# Varying a minibinder against a TetR-family regulator

The target is a TetR-family transcriptional regulator from Actinomycetes.

Target sequence: MARWKPGTPDRLQEAALELFATRGFEQTTAQEIAQAVGLTERTFFRHFSDKREVLFHRQDEFTDTFRAGIALAPPDAPPIAVIASALRSSADFFPDDARPWSRRRHEVISHCPALREREQHKLVVLAGVLADELRARGVDATRAALAARTGVAVFQTTFELWLAEGEERALDVIAVEVLAQLREVLG

Starting binder sequence: PPPPTYAQLLRFALLILRIRRFRRKRRDGESSDEDEDILEDDVAEVEEMIRRFPDDDFSRFLALL

Co-folded model of the target and the binder:
């Protein structure tokens, strides 16, 4: 049986995105978001610590795509190959049919300083998780931190290209190209 | 039967990580009825995948639990 029925956090996110896009982030309350889907403000805060978090509710799933990619890498793979595997697996979170929705979300976030800052914080936390995973594989602390931060930078560049108007390539295809360009920069 | 594809291995790894996350949530007293339903479905899917690919080394992914 398919498990694609939107759960309560998904429904709240969709309502929030619509309200943020049409009325503005500051002009939308958690109560209004909850009411749009027939729920209460109390139910909203049971799921999210604040209004910003509703757009990041699947952050753990996103992080887990990177973890899965690290787990799929051969045990003796060098750090760059481990990061490439993580980047490939991260594309699972962003199938091509999610691109229009991702563009809408990005438009809302990019025009709201509070949401932009929250997004950047989530990426810093992701880099920490990836560094921890690399250290667990035996990579020394400096190389683990460097590889993790590089992986996040490659992802950010890839994601921006993936969202660009007219772009039709899958995210994992772009990630491979961006990683190749990084190697050229480094010489 | 043929060995699992990359997509199947990725799915397996993601299920294991989600099971771990929901077990932690349960331990912390934060699990909902919906979370419990997802956990049961994920465990069932993992068990089915193990039955389908018995000669596959899923043991390294089980260590994620």
């Amino acid at each position: 049986m398919a498990r694609w029925k939107p759960g309560t956090p998904d429904r709240l996110q969709e309502a929030a995105l619509e309200l943020f896009a049409t009325r503005g982030f500051e002009q939308t309350t958690a109560q209004e978001i909850a009411q749009a889907v027939g729920l209460t403000e109390r139910t909203f805060f049971r799921h999210f610590s604040d209004k910003r978090e509703v757009l990041f509710h699947r952050q753990d799933e996103f992080t887990d795509t990177f973890r899965a990619g690290i787990a799929l890498a051969p045990p003796d793979a060098p750090p760059i190959a481990v990061i490439a595997s993580a980047l490939r697996s991260s594309a699972d979170f962003f199938p091509d049919d999610a691109r229009p929705w991702s563009r809408r979300r990005h438009e809302v976030i990019s025009h709201c300083p509070a949401l932009r800052e929250r997004e950047q914080h989530k990426l810093v936390v992701l880099a920490g998780v990836l560094a921890d995973e690399l250290r667990a594989r035996g990579v020394d602390a400096t190389r683990a931190a460097l590889a993790a931060r590089t992986g996040v930078a490659v992802f950010q560049t890839t994601f921006e290209l993936w969202l660009a108007e007219g772009e039709e390539r899958a995210l994992d295809v772009i990630a491979v190209e961006v990683l190749a360009q990084l190697r050229e920069v480094l010489g | 039967p043929p060995p699992p594809t990359y997509a199947q291995l990725l799915r397996f790894a993601l299920l294991i990580l989600r099971i771990r996350r929901f077990r932690r949530k349960r331990r912390d007293g934060e699990s909902s009825d919906e979370d419990e339903d997802i956990l049961e479905d994920d465990v069932a899917e993992v068990e089915e995948m193990i039955r389908r690919f018995p000669d596959d080394d899923f043991s390294r992914f089980l260590a994620l639990l």

Every complex described here is a computed model, and every binding outcome is predicted from such models rather than measured.

## Charged residues around the interface

The first step, Glu34Asp in the binder's second helix, is predicted to diminish binding sharply. Glu34 only grazes the target's Gly7 and Thr8, and with aspartate the binder can no longer be placed reliably on the target. The mutation keeps the charge and removes one methylene, and so faint a contact does not explain so large a loss. The starting design remains the incumbent, the best design so far.

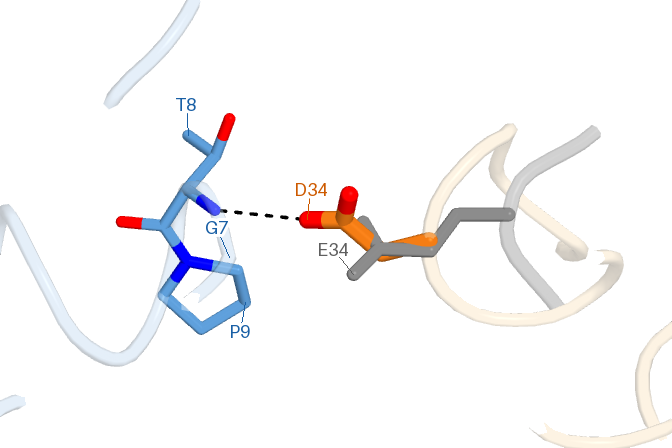
Glu34Asp beside target Gly7, Thr8 and Pro9, with the old side chain in gray, the new one in orange and target residues in blue. In every panel, a dashed line is a polar contact in that particular model; some don't hold up in repeat predictions, and the text doesn't count them.

Arg11Tyr, in the first helix, is computed to be strongly unfavorable. The binder's Arg11 lies near the target's Arg3, so a neutral ring removes a pairing of like charges, yet the variant finds no convincing binding mode. Any relief from repulsion seems to be outweighed by something the contacts do not show, and Arg11 stays.

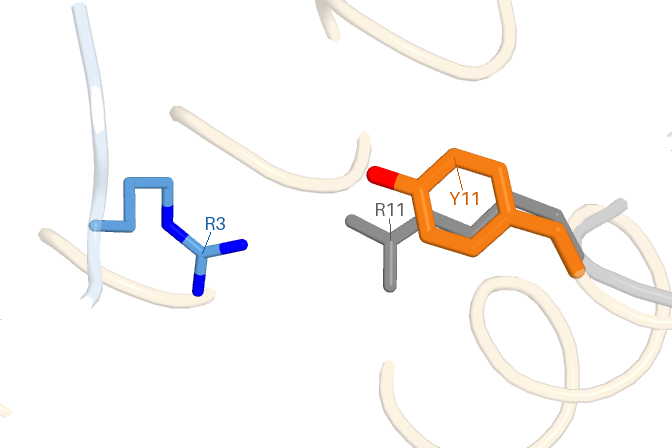
Arg11Tyr near target Arg3, with the variant laid onto the incumbent's pose.

With Lys25Arg, farther along the same helix, the design is predicted to bind far worse. Lys25 has no persistent contact with the target, and the position of the mutant on the target is uncertain. The charge is conserved and the interface offers no explanation. The mutation is dropped.

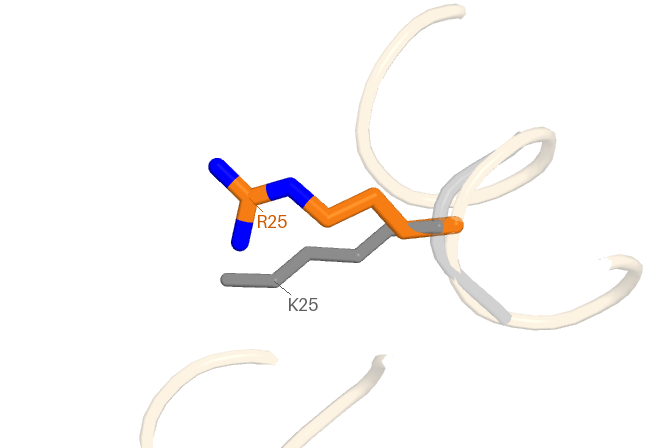
Lys25Arg superposed on the incumbent's pose, with no target residue near enough to draw.

## The middle of the first helix

Arg18Pro is predicted to diminish binding severely. Arg18 is another binder residue close to the target's Arg3, and its replacement leaves no well-defined complex. Proline lacks the amide hydrogen needed for helical hydrogen bonding, so it may distort the helix, but this step cannot separate that effect from the loss of the arginine. The incumbent stands.

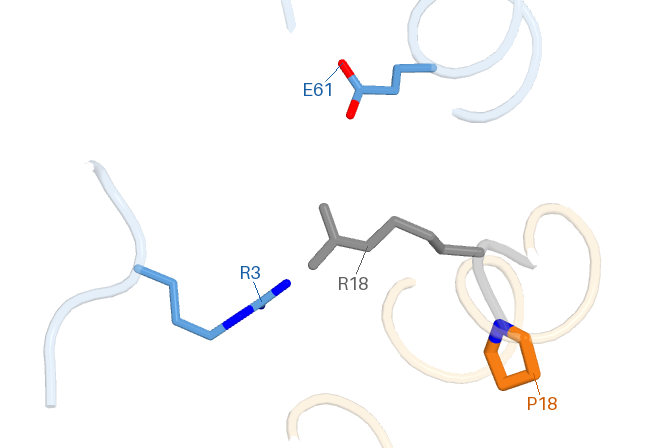
Arg18Pro overlaid on the incumbent's pose, alongside target Arg3 and Glu61.

Next door, Leu17Pro is computed to be highly unfavorable. In the incumbent, Leu17 rests against Asp64, Arg67 and Ala68 on a target helix, whereas the proline variant has no dependable placement. The mutation probably costs both the leucine's nonpolar packing and the regular backbone of the binder's main contact helix. Leu17 is retained.

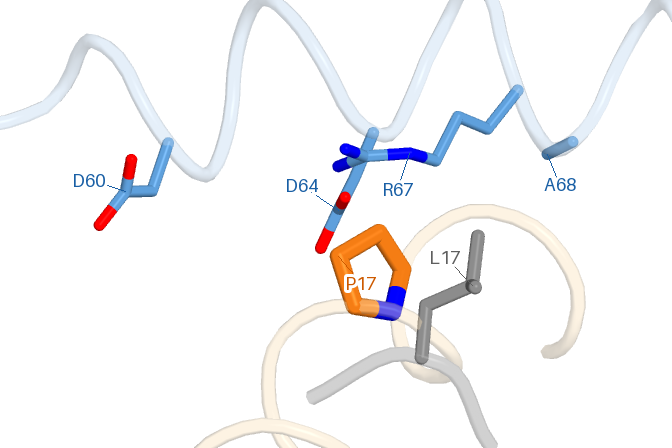
Leu17Pro laid onto the incumbent's pose, facing target Asp60, Asp64, Arg67 and Ala68.

The Arg18Ser variant is predicted to bind much worse. Serine takes away the positive charge near the target's Arg3, and once more no settled complex emerges. Because serine is far less disruptive to a backbone than proline, a kink alone cannot account for both results. Arginine itself seems to contribute, perhaps through its charge or its preference for helices, and it stays.

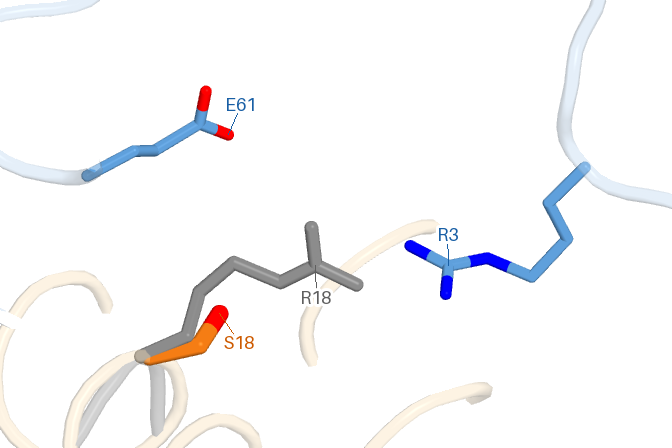
Arg18Ser superposed on the incumbent's pose, with target Arg3 and Glu61.

## The supporting helices and the rim

Glu40Ala, in the second helix, is predicted to boost binding, and this variant becomes the incumbent. Neither glutamate nor alanine makes a lasting contact with the target here, while elsewhere the binder's Leu9 loses its packing against target Leu72. The contacts do not explain the gain. Alanine favors helices and removes a charge from a very acidic stretch, so an indirect effect on the binder's fold is plausible.

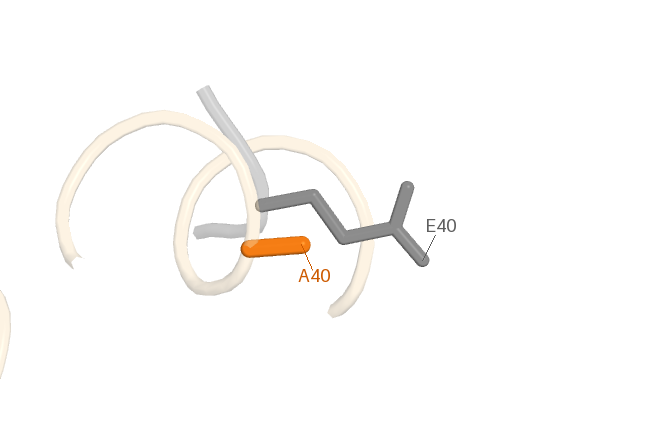
Glu40Ala, with no target residue close enough to be shown.

Arg60Gly, in the third helix, leaves predicted binding essentially unchanged. In the new incumbent, Arg60 hydrogen-bonds to the backbone of target Leu72 and Ala73, where a helix gives way to a loop. Glycine keeps neither bond, and the binder's Leu64 also loses contact with target Ala71. These interactions apparently add little in this design, perhaps because exposed hydrogen bonds compete with water. The incumbent keeps Arg60.

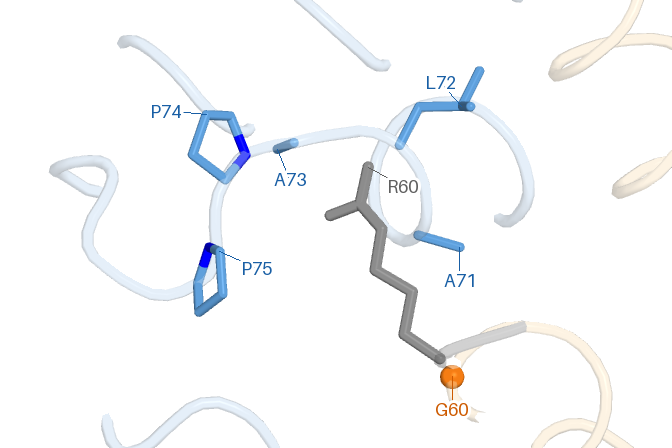
Arg60Gly beside the target stretch from Ala71 to Pro75.

Back in the first helix, Arg11Gln is computed to be very unfavorable and is not kept. Arg11 has no consistent target partner in this incumbent, yet the glutamine variant cannot be positioned with any certainty. An aromatic and a polar replacement have now both fared badly, which suggests a role for the positive charge, although no direct contact accounts for it.

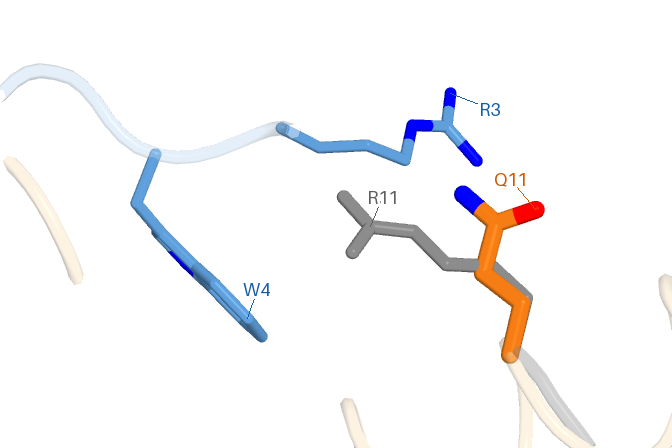
Arg11Gln overlaid on the incumbent's pose, near target Arg3 and Trp4.

## Around target Leu72 and the adjoining loop

With Ala13Val, on the contact face of the first helix, the design is predicted to bind better. Ala13 touches target Ala68, and valine keeps that contact while also reaching Leu72, although the binder's Tyr6 loses its own contact with Leu72 in this model. The extra methyl groups probably fill space over a nonpolar patch of the target. Val13 joins Ala40 in the incumbent.

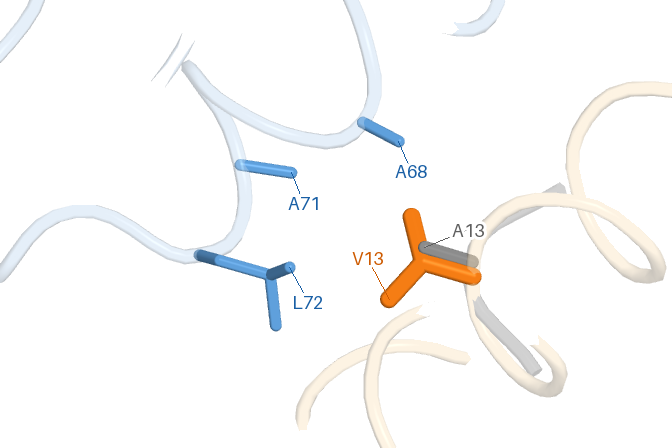
Ala13Val with target Ala68, Ala71 and Leu72.

Asp56Tyr, in the loop before the third helix, is computed to be favorable and is carried forward. Neither side chain engages the target in a sustained way. The change appears at the binder's Arg60, which, relative to the preceding model, gains hydrogen bonds to the backbone of target Ala71 and Ala73 and settles against Pro75. Removing a nearby negative charge may free the arginine, or tyrosine may reshape the loop. Since losing the Arg60 side chain made little difference earlier, these contacts may not be the whole cause.

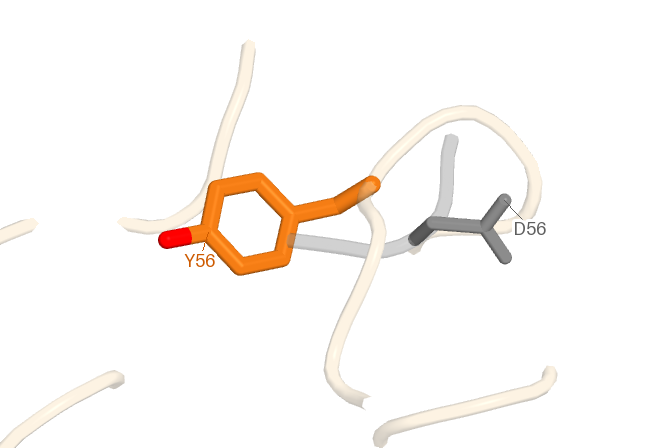
Asp56Tyr, with no target residue within drawing distance.

## Around target Asp64 and Ala68

Leu14Asn, in the first helix, is predicted to diminish binding greatly. Leu14 lies across target Asp64, Thr65 and Ala68, and asparagine trades that packing for a hydrogen bond to target Asp92. The two side chains are broadly similar in shape, but a polar amide seems a poor substitute for hydrocarbon over the methyl groups of threonine and alanine. The incumbent is unchanged.

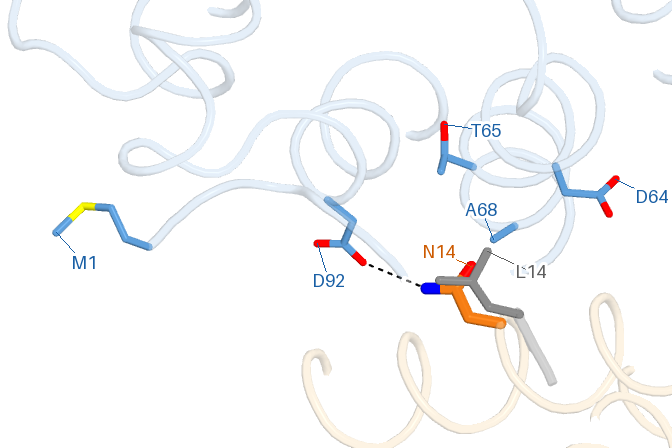
Leu14Asn among target Met1, Asp64, Thr65, Ala68 and Asp92.

One turn along, Arg18Leu gives a design predicted to bind worse. Arg18 only brushes target Asp64 in this incumbent, and leucine makes similarly marginal contact with target Arg3, so the contacts say little. The loss is milder than with proline or serine, which would fit leucine's greater helix propensity, though those mutations were made in an earlier design. Arginine remains preferred and is kept.

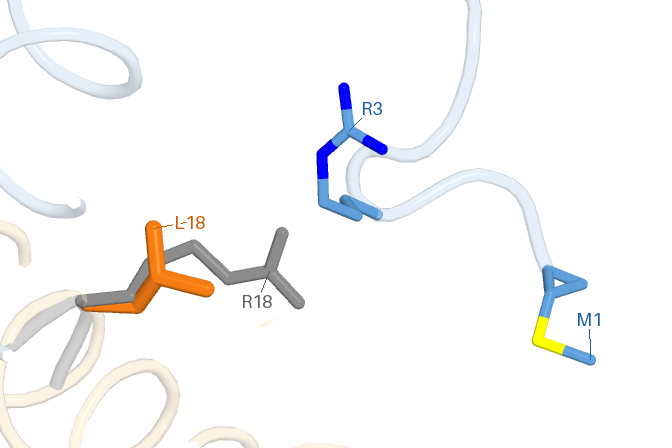
Arg18Leu near target Met1 and Arg3.

Leu17Lys is computed to be strongly unfavorable. Lysine still lies against target Asp64 and Arg67 but gives up leucine's contact with Ala68. Elsewhere, the binder's Arg20 is no longer close to the like-charged target Arg67, and its Arg60 comes off target Pro75. The likely costs are poorer nonpolar coverage and a new positive charge beside Arg67, which the nearby Asp64 does not appear to offset. Leucine stays.

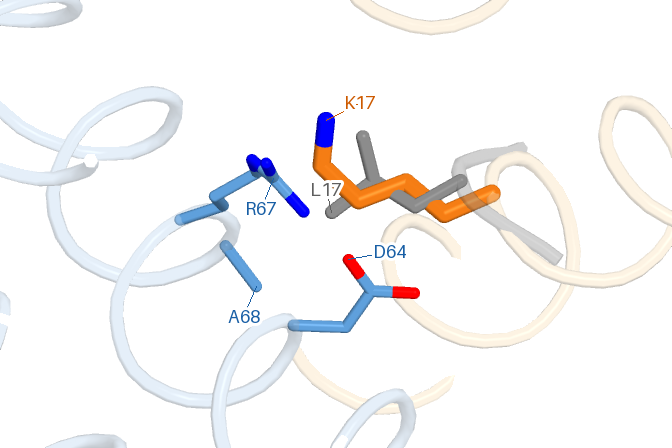
Leu17Lys facing target Asp64, Arg67 and Ala68.

At the same position, Leu17Ala is predicted to diminish binding by a wide margin. Alanine reaches target Asp64 but neither Arg67 nor Ala68, and renewed packing between the binder's Leu9 and target Leu72 does not compensate. Alanine is uncharged and suits a helix, so this step points most directly to a need for leucine's bulk. Like lysine, it leaves the Ala68 contact unmade, and it too is set aside.

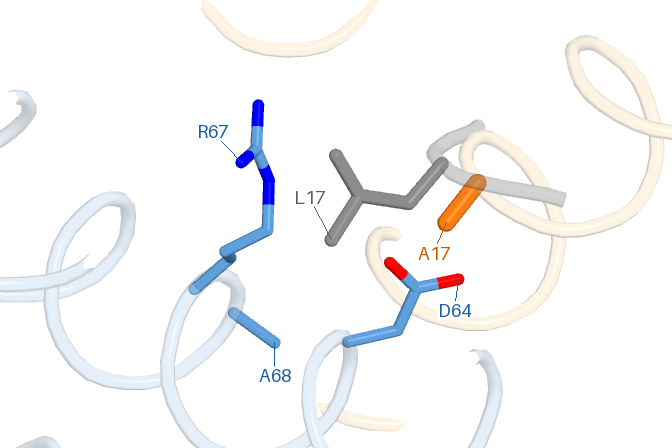
Leu17Ala opposite target Asp64, Arg67 and Ala68.

The Leu14Phe variant is predicted to bind far worse and does not replace the incumbent. The ring keeps leucine's contacts with target Asp64 and Thr65 and adds Met1 and Glu61, but loses Ala68. Meanwhile the binder's Leu10 picks up Ala68, and its Arg18 forms a salt bridge with target Glu61. Added contacts need not mean a better fit: the ring may be too large to sit where leucine does, and, like asparagine, it fails to cover Ala68 itself.

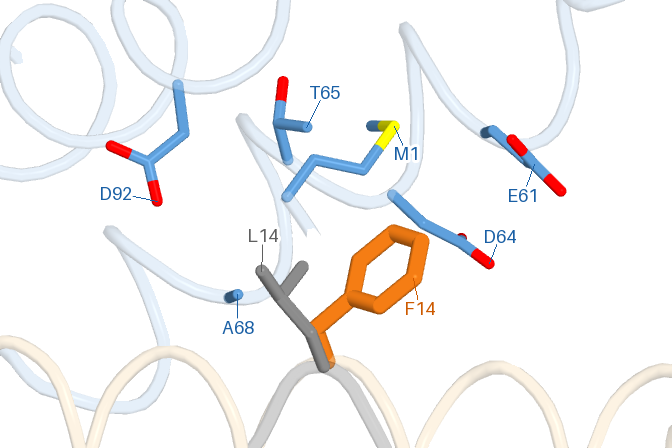
Leu14Phe among target Met1, Glu61, Asp64, Thr65, Ala68 and Asp92.

## The interface as a whole

The best design carries Ala13Val, Glu40Ala and Asp56Tyr. It is predicted to bind far better than the starting design, and its interface is modelled with confidence.

Final binder sequence: PPPPTYAQLLRFVLLILRIRRFRRKRRDGESSDEDEDILADDVAEVEEMIRRFPDYDFSRFLALL

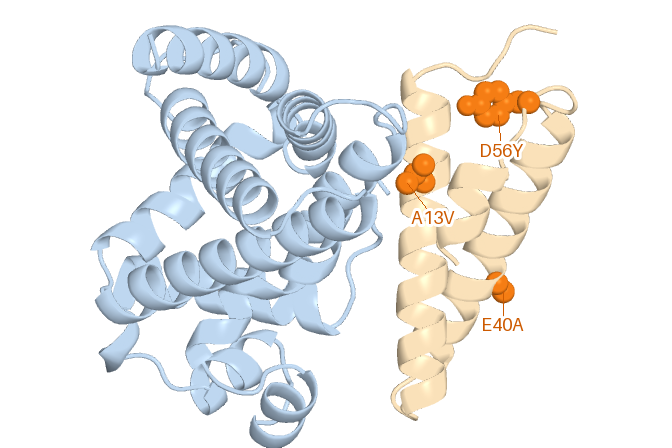
The final complex, with the target in pale blue, the binder in pale orange and the side chains that differ from the start as orange spheres.

The predictions favor a binder helix that lays an aliphatic stripe along the target from Asp64 to Leu72. At its center, the binder's Val13, Leu14 and Leu17 converge on target Ala68. Valine is preferred to alanine at position 13, and leucine to everything tried at 14 and 17. In the final model, the binder's Tyr6, Leu10 and Phe61 gather around target Leu72, with Tyr6 also reaching Arg88 and Leu10 reaching Ser89 and Asp92. At the other end, the binder's Arg21 lies against target Asp60 and forms a salt bridge with Asp64. These flanking positions were not varied, so their apparent need for hydrophobic or basic side chains rests on the modelled contacts alone.

Away from this core, the predictions favor Ala40 and Tyr56 in the binder, along with keeping Arg11, Arg18, Lys25 and Glu34, although none has a clear attractive contact with the target. The binder's Arg60 hydrogen-bonds to the target backbone but was dispensable when tested. The changes to avoid are proline in the contact helix, a polar or bulky aromatic side chain at position 14, and a small or positively charged one at position 17.